Let's begin with a glutamate. It sits in a helix of our target, the ribonuclease P protein component from Candidatus Saccharibacteria, and offers a negative charge just past a greasy run of prolines, leucines, valine and methionine. Facing it is a nanobody, which we follow one change at a time. Nothing here is measured in a lab: the structures are computed predictions, and so is every verdict.

Here is the target: MLERRFRFHGQGGLRWLYRKGRSVSNQHMSLKYSRNASRVHSRFTVVVTKKVYKAAAKRNRIRRRVYEIVRRHWQQIEAPYDIALTVRDPLALVMPPEELSQAVLGLLASARLLKNQQVEGGLK

And here is the starting binder: DVQLQASGGGSVQAGGSLRLSCVASQNIISTAYIGWYRQVPGSQRERVALIHEDIKDYAGSVEGRFTISRDNAKNSIYLQMNNLKPEDSAVYYCRAYDGDDYWGQGTQVTVSS

Here is the predicted structure of the unmutated complex.
């Protein structure tokens, strides 16, 4: 689970991000993001509305699955950004872990929010 | 213990059709994440089509030509493949995922120009 200090709190920050932020999407989810120079590290939130699932337990499971992906890759995510990921696809509840990871990381890459990874032996 | 048996592959001319079948040994089809994947030698498997409950999704390269369906009473899933192209040639695998991951043995599809 992503540490609480790296998560979004409060509706005011989210409303501002939706008004001013840039956006990328795929068939499963969308990403809103904006650079926040007043912070040292990035902040991330996962939004799953009742339109996806009415049952809160299902929405919370989707959030946990996405937050775990973000936690595992946190060091590769550019900073300092405010980032909101909105899941629109009910399949996020049940899709295999590697496919969900691909959807999330693909959006971050499309937003240019992933740092390049060094390959051993490929550097001088 | 769930086993998936894939069948229905074969050789066809470009523009032809094939119907793949995948039979599960237990009643898992109605609740699992179900998919068809394909693999060309030397490449990773790629997702072609999936179904979960009433939700279907397709790879862009096959959308409009392939249709995934299921028959819960027969524990079977199908992939109807129309207007086949040489680039559709691959081994096709069915997959069921419900927290445990099950793969069929594959069925070869060969499309000649």
């Amino acid at each position: 689970m992503l540490e609480r200090r790296f998560r979004f709190h409060g509706q005011g920050g989210l409303r501002w991000l939706y008004r001013k932020g840039r956006s990328v999407s795929n068939q499963h989810m969308s990403l809103k993001y904006s650079r926040n120079a007043s912070r040292v590290h990035s902040r991330f939130t996962v939004v799953v509305t009742k339109k996806v699932y009415k049952a809160a337990a299902k929405r919370n499971r989707i959030r946990r699955r996405v937050y775990e992906i973000v936690r595992r890759h946190w060091q590769q995510i550019e900073a300092p950004y405010d980032i909101a990921l909105t899941v629109r696809d009910p399949l996020a509840l049940v899709m295999p872990p590697e496919e969900l990871s691909q959807a999330v990381l693909g959006l971050l890459a499309s937003a240019r929010l992933l740092k390049n990874q060094q390959v051993e032996g490929g550097l001088k | 213990d769930v086993q998936l048996q894939a069948s229905g592959g074969g050789s066809v001319q470009a523009g032809g059709s094939l119907r793949l079948s995948c039979v599960a040994s237990q009643n898992i089809i109605s609740t699992a994440y179900i998919g068809w994947y394909r693999q060309v030698p030397g490449s990773q498997r790629e997702r072609v089509a999936l179904i979960h409950e009433d939700i279907k999704d397709y790879a862009g390269s096959v959308e409009g030509r392939f249709t995934i369906s299921r028959d819960n009473a027969k524990n079977s899933i199908y992939l109807q493949m129309n207007n086949l192209k040489p680039e559709d040639s691959a081994v096709y695998y069915c997959r069921a995922y419900d927290g445990d991951d099950y793969w069929g043995q594959g069925t070869q599809v060969t499309v000649s120009s």

We number straight along each chain, without an antibody scheme. Our glutamate is the target's Glu99, and it meets the binder's Tyr37, Arg47 and Arg95. The greasy run, target Pro90 to Pro97, lies against binder Tyr33, Leu50, His52, Ile55 and Tyr97, while binder Asp57 reaches Gln27 on a separate target loop. Each mutant is built from the best design so far, which we call the reference, and judged against it.

## Threonine at 56

With p.Lys56Thr in place, the binder is predicted to underperform the reference by a wide margin. The mutant cannot be placed on the target with any confidence. Yet the original lysine, in the binder's CDR2 loop, has no lasting contact with the target, so the contacts offer no explanation. We keep lysine.

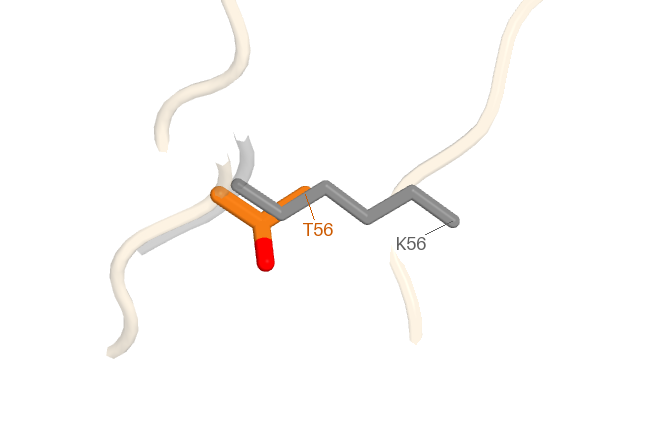
Here p.Lys56Thr is overlaid on the reference pose, old side chain gray and new orange, with no target residue (blue in these close-ups) near enough to draw. Throughout, dashed lines are the polar contacts of just the one model drawn; the text counts only contacts that most of the models share.

## Histidine at 55

On the matter of p.Ile55His, predicted binding improves. Isoleucine in this CDR2 position rests against target Pro90 and Leu91. Histidine keeps only Leu91 here, but the binder's Tyr33 now reaches that leucine too. The benefit may therefore come from how the neighbours settle around it. This mutant becomes the reference.

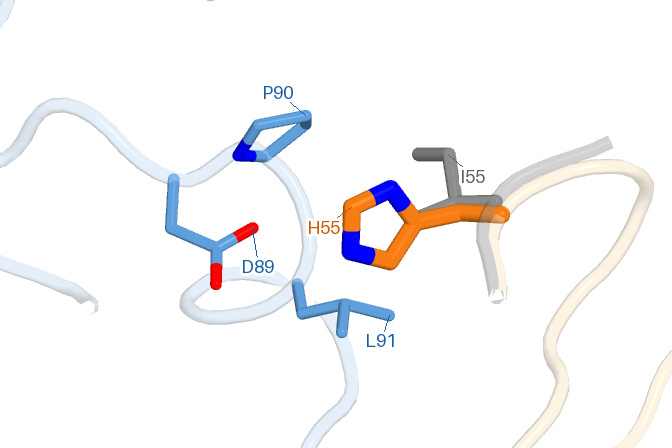
We see p.Ile55His beside target Asp89, Pro90 and Leu91.

## Aspartate at 97

The likely effect of p.Tyr97Asp is that predicted binding gets much weaker. The tyrosine, in CDR3, lies across target Met95, Pro96 and Pro97, and with aspartate no reliable complex emerges. A short, charged side chain prefers water and is presumably a poor cover for that nonpolar surface. Tyrosine stays.

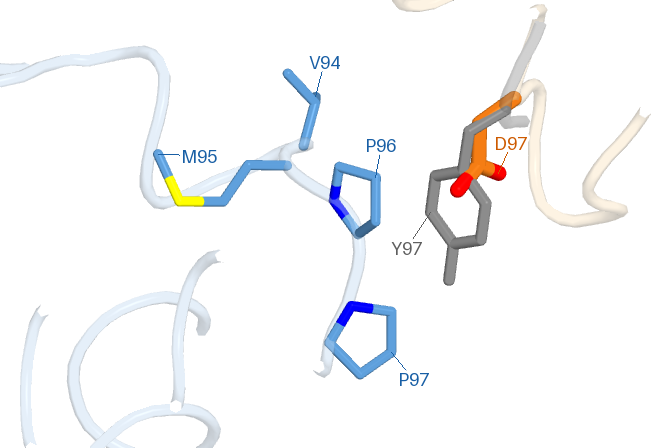
Laid onto the reference pose, p.Tyr97Asp appears with target Met95, Pro96 and Pro97.

## Tryptophan at 52

If we introduce p.His52Trp, what we see is tighter modelled binding. Both rings touch target Leu91 and Val94 from CDR2, but tryptophan is broader and more hydrophobic, which probably suits those partners. Elsewhere, binder Arg47 loses a hydrogen bond to target His28, and binder Asp57 no longer sits near the like charge of target Asp89. We carry tryptophan forward.

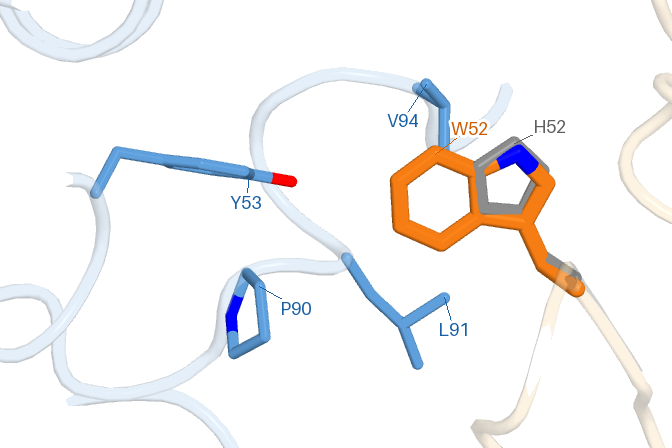
Target Tyr53, Pro90, Leu91 and Val94 are drawn around p.His52Trp.

## Tryptophan at 97

Introduced into the reference, p.Tyr97Trp produces a loss in predicted binding. Tryptophan leans on target Pro96 and Pro97 just as tyrosine does, so the partners alone don't tell us why. Perhaps the larger ring system fits them less neatly. The reference stands.

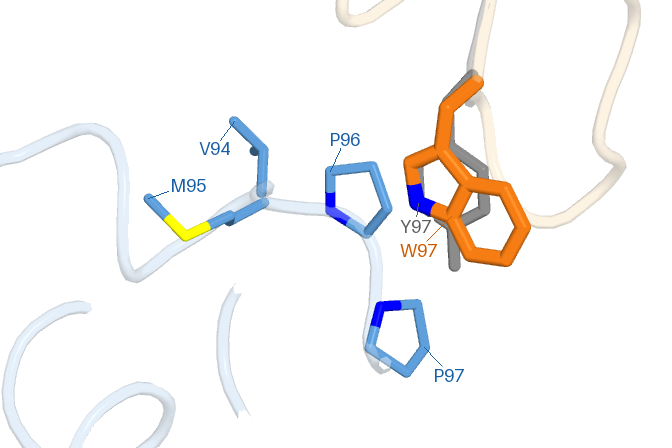
This is p.Tyr97Trp next to the target stretch from Val94 to Pro97.

## Glycine at 97

If p.Tyr97Gly is made, the binder is expected to bind far worse. Glycine leaves no side chain where tyrosine covers target Pro96 and Pro97, and the mutant finds no convincing way to sit. Losing that cover is a plausible cause, and glycine may also loosen CDR3. We set it aside.

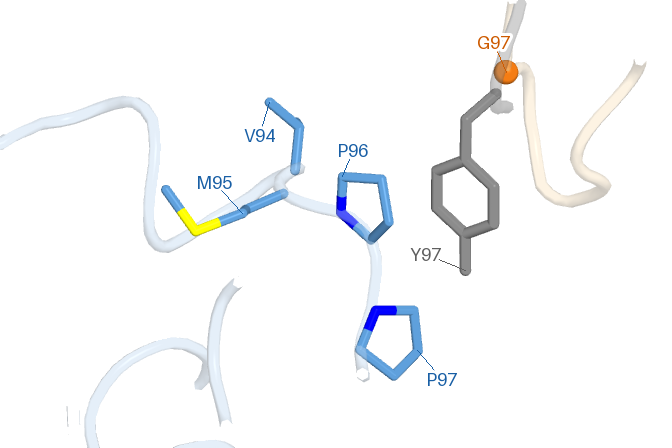
Superimposed on the reference pose, p.Tyr97Gly is shown with target Val94 through Pro97.

## Phenylalanine at 57

With p.Asp57Phe in place, the modelled binder appears to outbind the reference. This CDR2 position trades a hydrogen bond to target Gln27 for a ring lying against both Gln27 and His28. Binder Arg47 now touches target His28 and regains its hydrogen bond there, while the backbone of binder Tyr58 bonds to target Gln27. Binder Leu50 lets go of target Leu91. It seems the target loop gains a packing surface and still finds polar partners. Phenylalanine joins the reference.

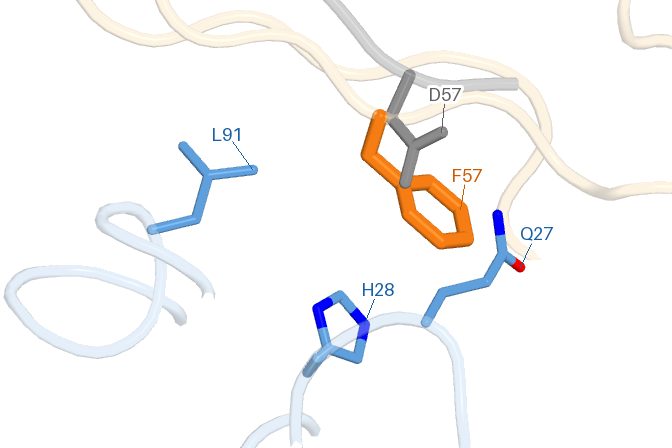
We see p.Asp57Phe with target Gln27, His28 and Leu91.

## Tyrosine at 57

As for p.Phe57Tyr, predicted binding suffers. The ring keeps target His28 but leaves Gln27 for Asp89 and Leu91, hydrogen bonding to that aspartate. Binder Tyr33, Leu50 and Trp52 pick up contacts, but binder Arg47 stops pressing against target His28 and Glu99, and binder His55 loses target Leu91. The added hydroxyl may draw the ring into a less useful position, so a new hydrogen bond need not be a net gain. We keep phenylalanine.

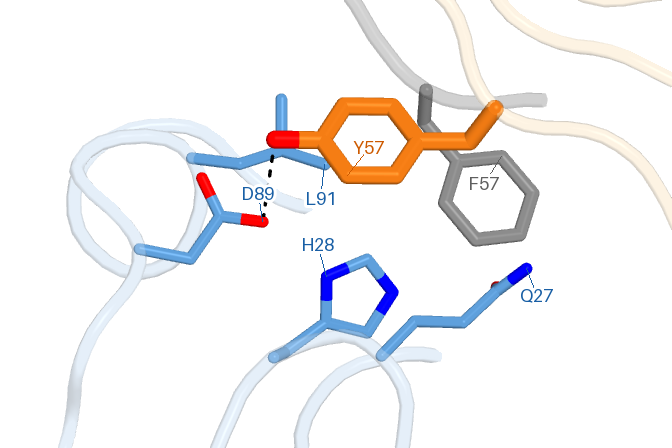
Target Gln27, His28, Asp89 and Leu91 accompany p.Phe57Tyr.

## Threonine at 56, revisited

The likely effect of p.Lys56Thr on the present reference is that computed binding gets neither stronger nor weaker. Either residue only grazes target Leu91. Remember that this same change is heavily penalized in the starting design. The remodelled CDR2 may tolerate it better, though the contacts don't show how. Lysine remains.

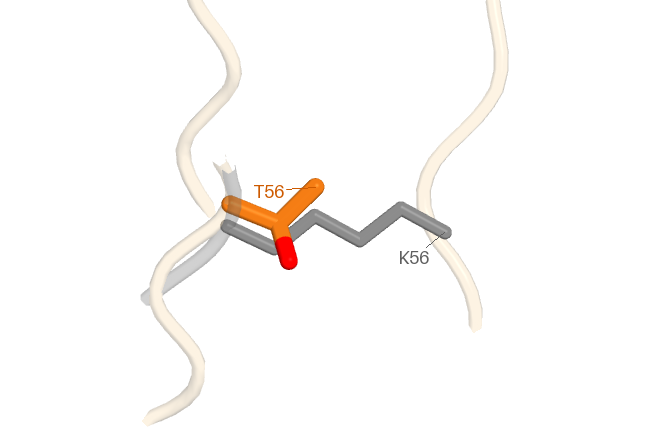
Here p.Lys56Thr appears with no target residue close enough to draw.

## Methionine at 97

If we introduce p.Tyr97Met, what we see is far looser predicted binding. Tyrosine's contact with target Pro96 and Pro97 gives way to a complex too uncertain to interpret. Methionine is hydrophobic, so greasiness alone seems insufficient. Prolines often stack against aromatic faces, which a flexible chain cannot supply. The reference is unchanged.

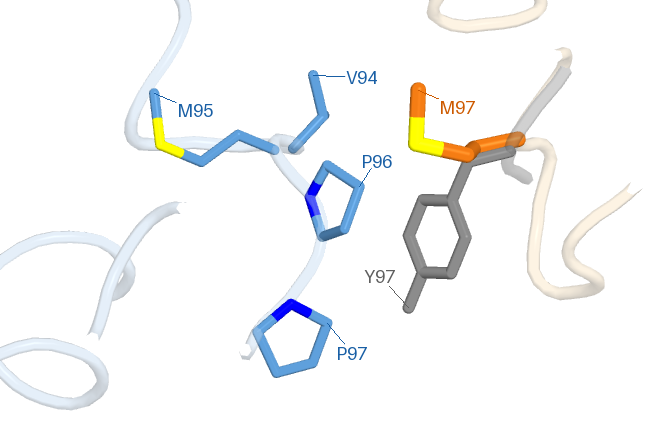
Placed on the reference pose, p.Tyr97Met is drawn with target Val94 through Pro97.

## Phenylalanine at 97

Introduced into the reference, p.Tyr97Phe produces essentially no net change in predicted binding. Phenylalanine covers the same target prolines, Pro96 and Pro97. That suggests the six-membered ring does the work and the hydroxyl is dispensable. With nothing gained, we stay with tyrosine.

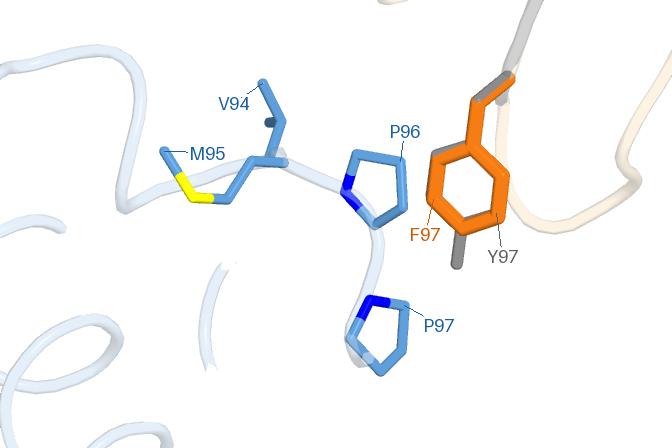
This view shows p.Tyr97Phe alongside target Met95, Pro96 and Pro97.

## Leucine at 58

If p.Tyr58Leu is made, the binder is expected to bind about equally well. This CDR2 residue hydrogen bonds to target Gln27 through its backbone, and leucine does the same, which probably explains the tolerance. Binder Tyr33 adds a contact with target Glu99, to no evident advantage. The change is not kept.

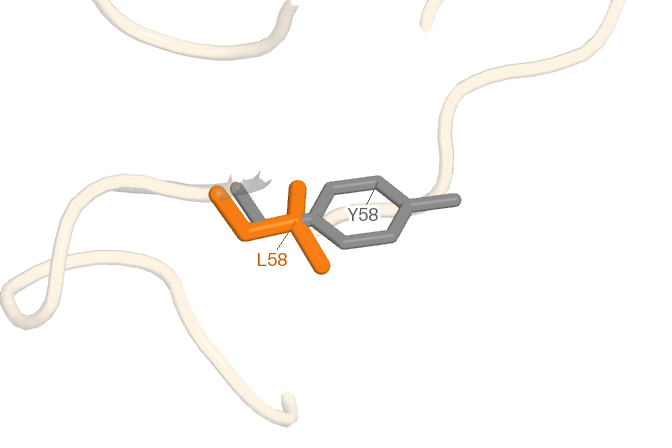
We see p.Tyr58Leu, with no target residue within drawing range.

## Serine at 57

With p.Phe57Ser in place, the binder is predicted to fall far short of the reference. Serine hydrogen bonds to target Gln27, but the ring's packing against Gln27 and His28 is gone. Binder Arg47 no longer rests on that histidine, and binder Tyr58 loses its backbone bond to the glutamine, although binder Leu50 returns to target Leu91. Like the original aspartate, a small polar residue seems unable to support this corner as phenylalanine does. Phenylalanine stays.

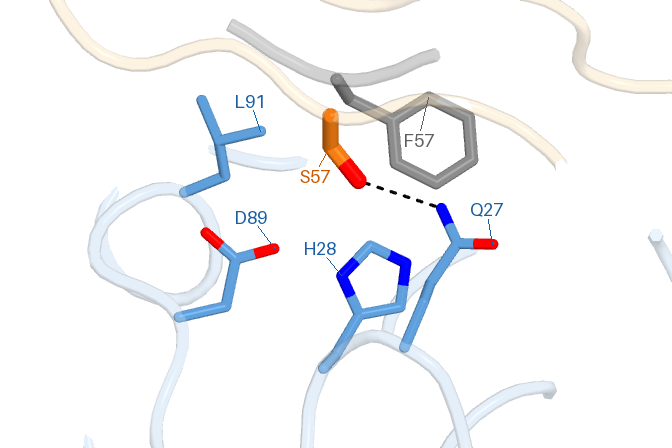
Around p.Phe57Ser are target Gln27, His28, Asp89 and Leu91.

## Tyrosine at 55

On the matter of p.His55Tyr, predicted binding is about the same. In the current reference, histidine touches both Pro90 and Leu91 of the target, and tyrosine does likewise. Either flat ring seems adequate for this patch, and we retain histidine.

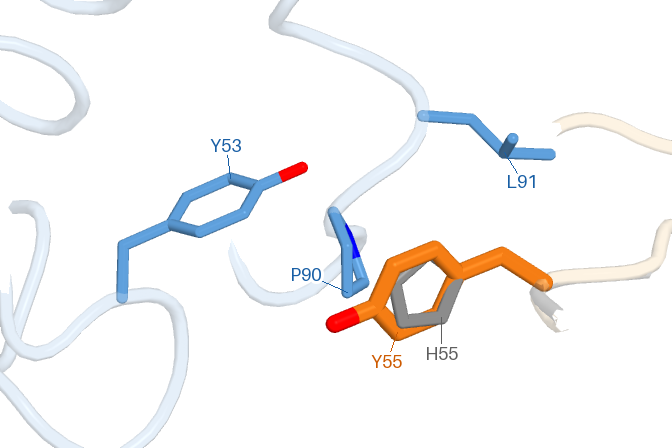
Here is p.His55Tyr with target Tyr53, Pro90 and Leu91.

## Glycine at 95

The likely effect of p.Arg95Gly is that modelled binding gets much weaker. This CDR3 arginine does two jobs: it lies against target Pro96 and forms salt bridges with target Glu98 and Glu99. Glycine can do neither, and no dependable arrangement is found. We cannot separate lost charge from lost packing or added flexibility. Arginine stays.

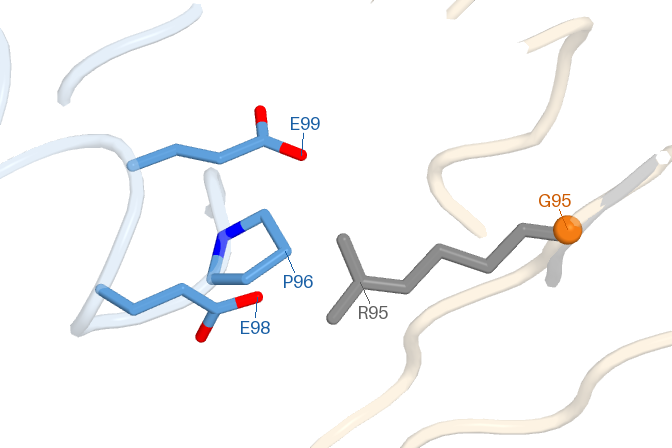
Overlaid on the reference pose, p.Arg95Gly appears with target Pro96, Glu98 and Glu99.

## Tryptophan at 33

If we introduce p.Tyr33Trp, the prediction is far looser binding. This CDR1 tyrosine nestles among target Leu91, Val94, Met95 and Pro96 and hydrogen bonds to target Glu99. With tryptophan, the binder's placement becomes unreliable. The bigger ring may crowd a snug space, and it lacks tyrosine's hydroxyl. We keep tyrosine.

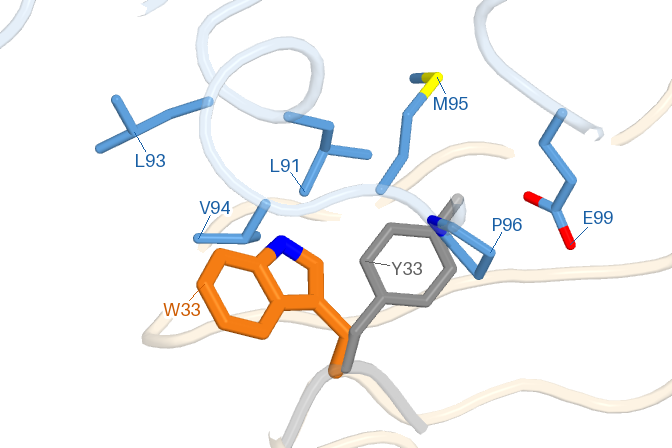
Set onto the reference pose, p.Tyr33Trp is shown with target Leu91, Leu93, Val94, Met95, Pro96 and Glu99.

## The design and its target

Our best design is p.His52Trp+p.Ile55His+p.Asp57Phe, with every change in CDR2. It is predicted to bind far better than the start, although confidence in its modelled interface is only moderate.

Here is its sequence: DVQLQASGGGSVQAGGSLRLSCVASQNIISTAYIGWYRQVPGSQRERVALIWEDHKFYAGSVEGRFTISRDNAKNSIYLQMNNLKPEDSAVYYCRAYDGDDYWGQGTQVTVSS

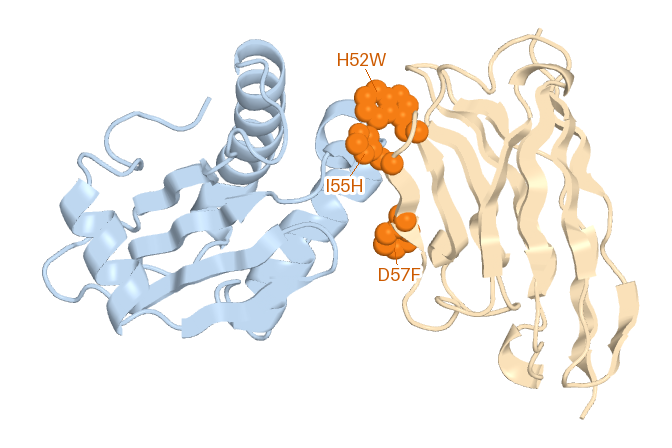
The whole complex shows the target in pale blue and the binder in pale orange, with side chains that differ from the start as orange spheres.

So what does this target want? In CDR2, the predictions favor rings: tryptophan at 52 against target Leu91, Leu93 and Val94, histidine or tyrosine at 55 against target Pro90 and Leu91, and phenylalanine at 57 against target Gln27 and His28. Binder position 58 contacts the target through its backbone and accepts leucine as well as tyrosine. In CDR3, they favor tyrosine or phenylalanine at 97, over the target's paired prolines.

And that brings us back to our glutamate. Around target Glu99, the predictions favor keeping binder Arg95 and Tyr33, each of which combines packing with a polar bond. The framework's Tyr37 and Arg47 also engage it, though no mutant tests them. Nor does any test binder Asp101, which sits near the like charge of target Glu98.

In the binder, the predictions argue against small polar residues or tyrosine at 57, against giving up the ring at 97 or the arginine at 95, and against tryptophan at 33 or 97. What they favor is a ring sized to each patch, with positive charge kept facing the target's glutamates.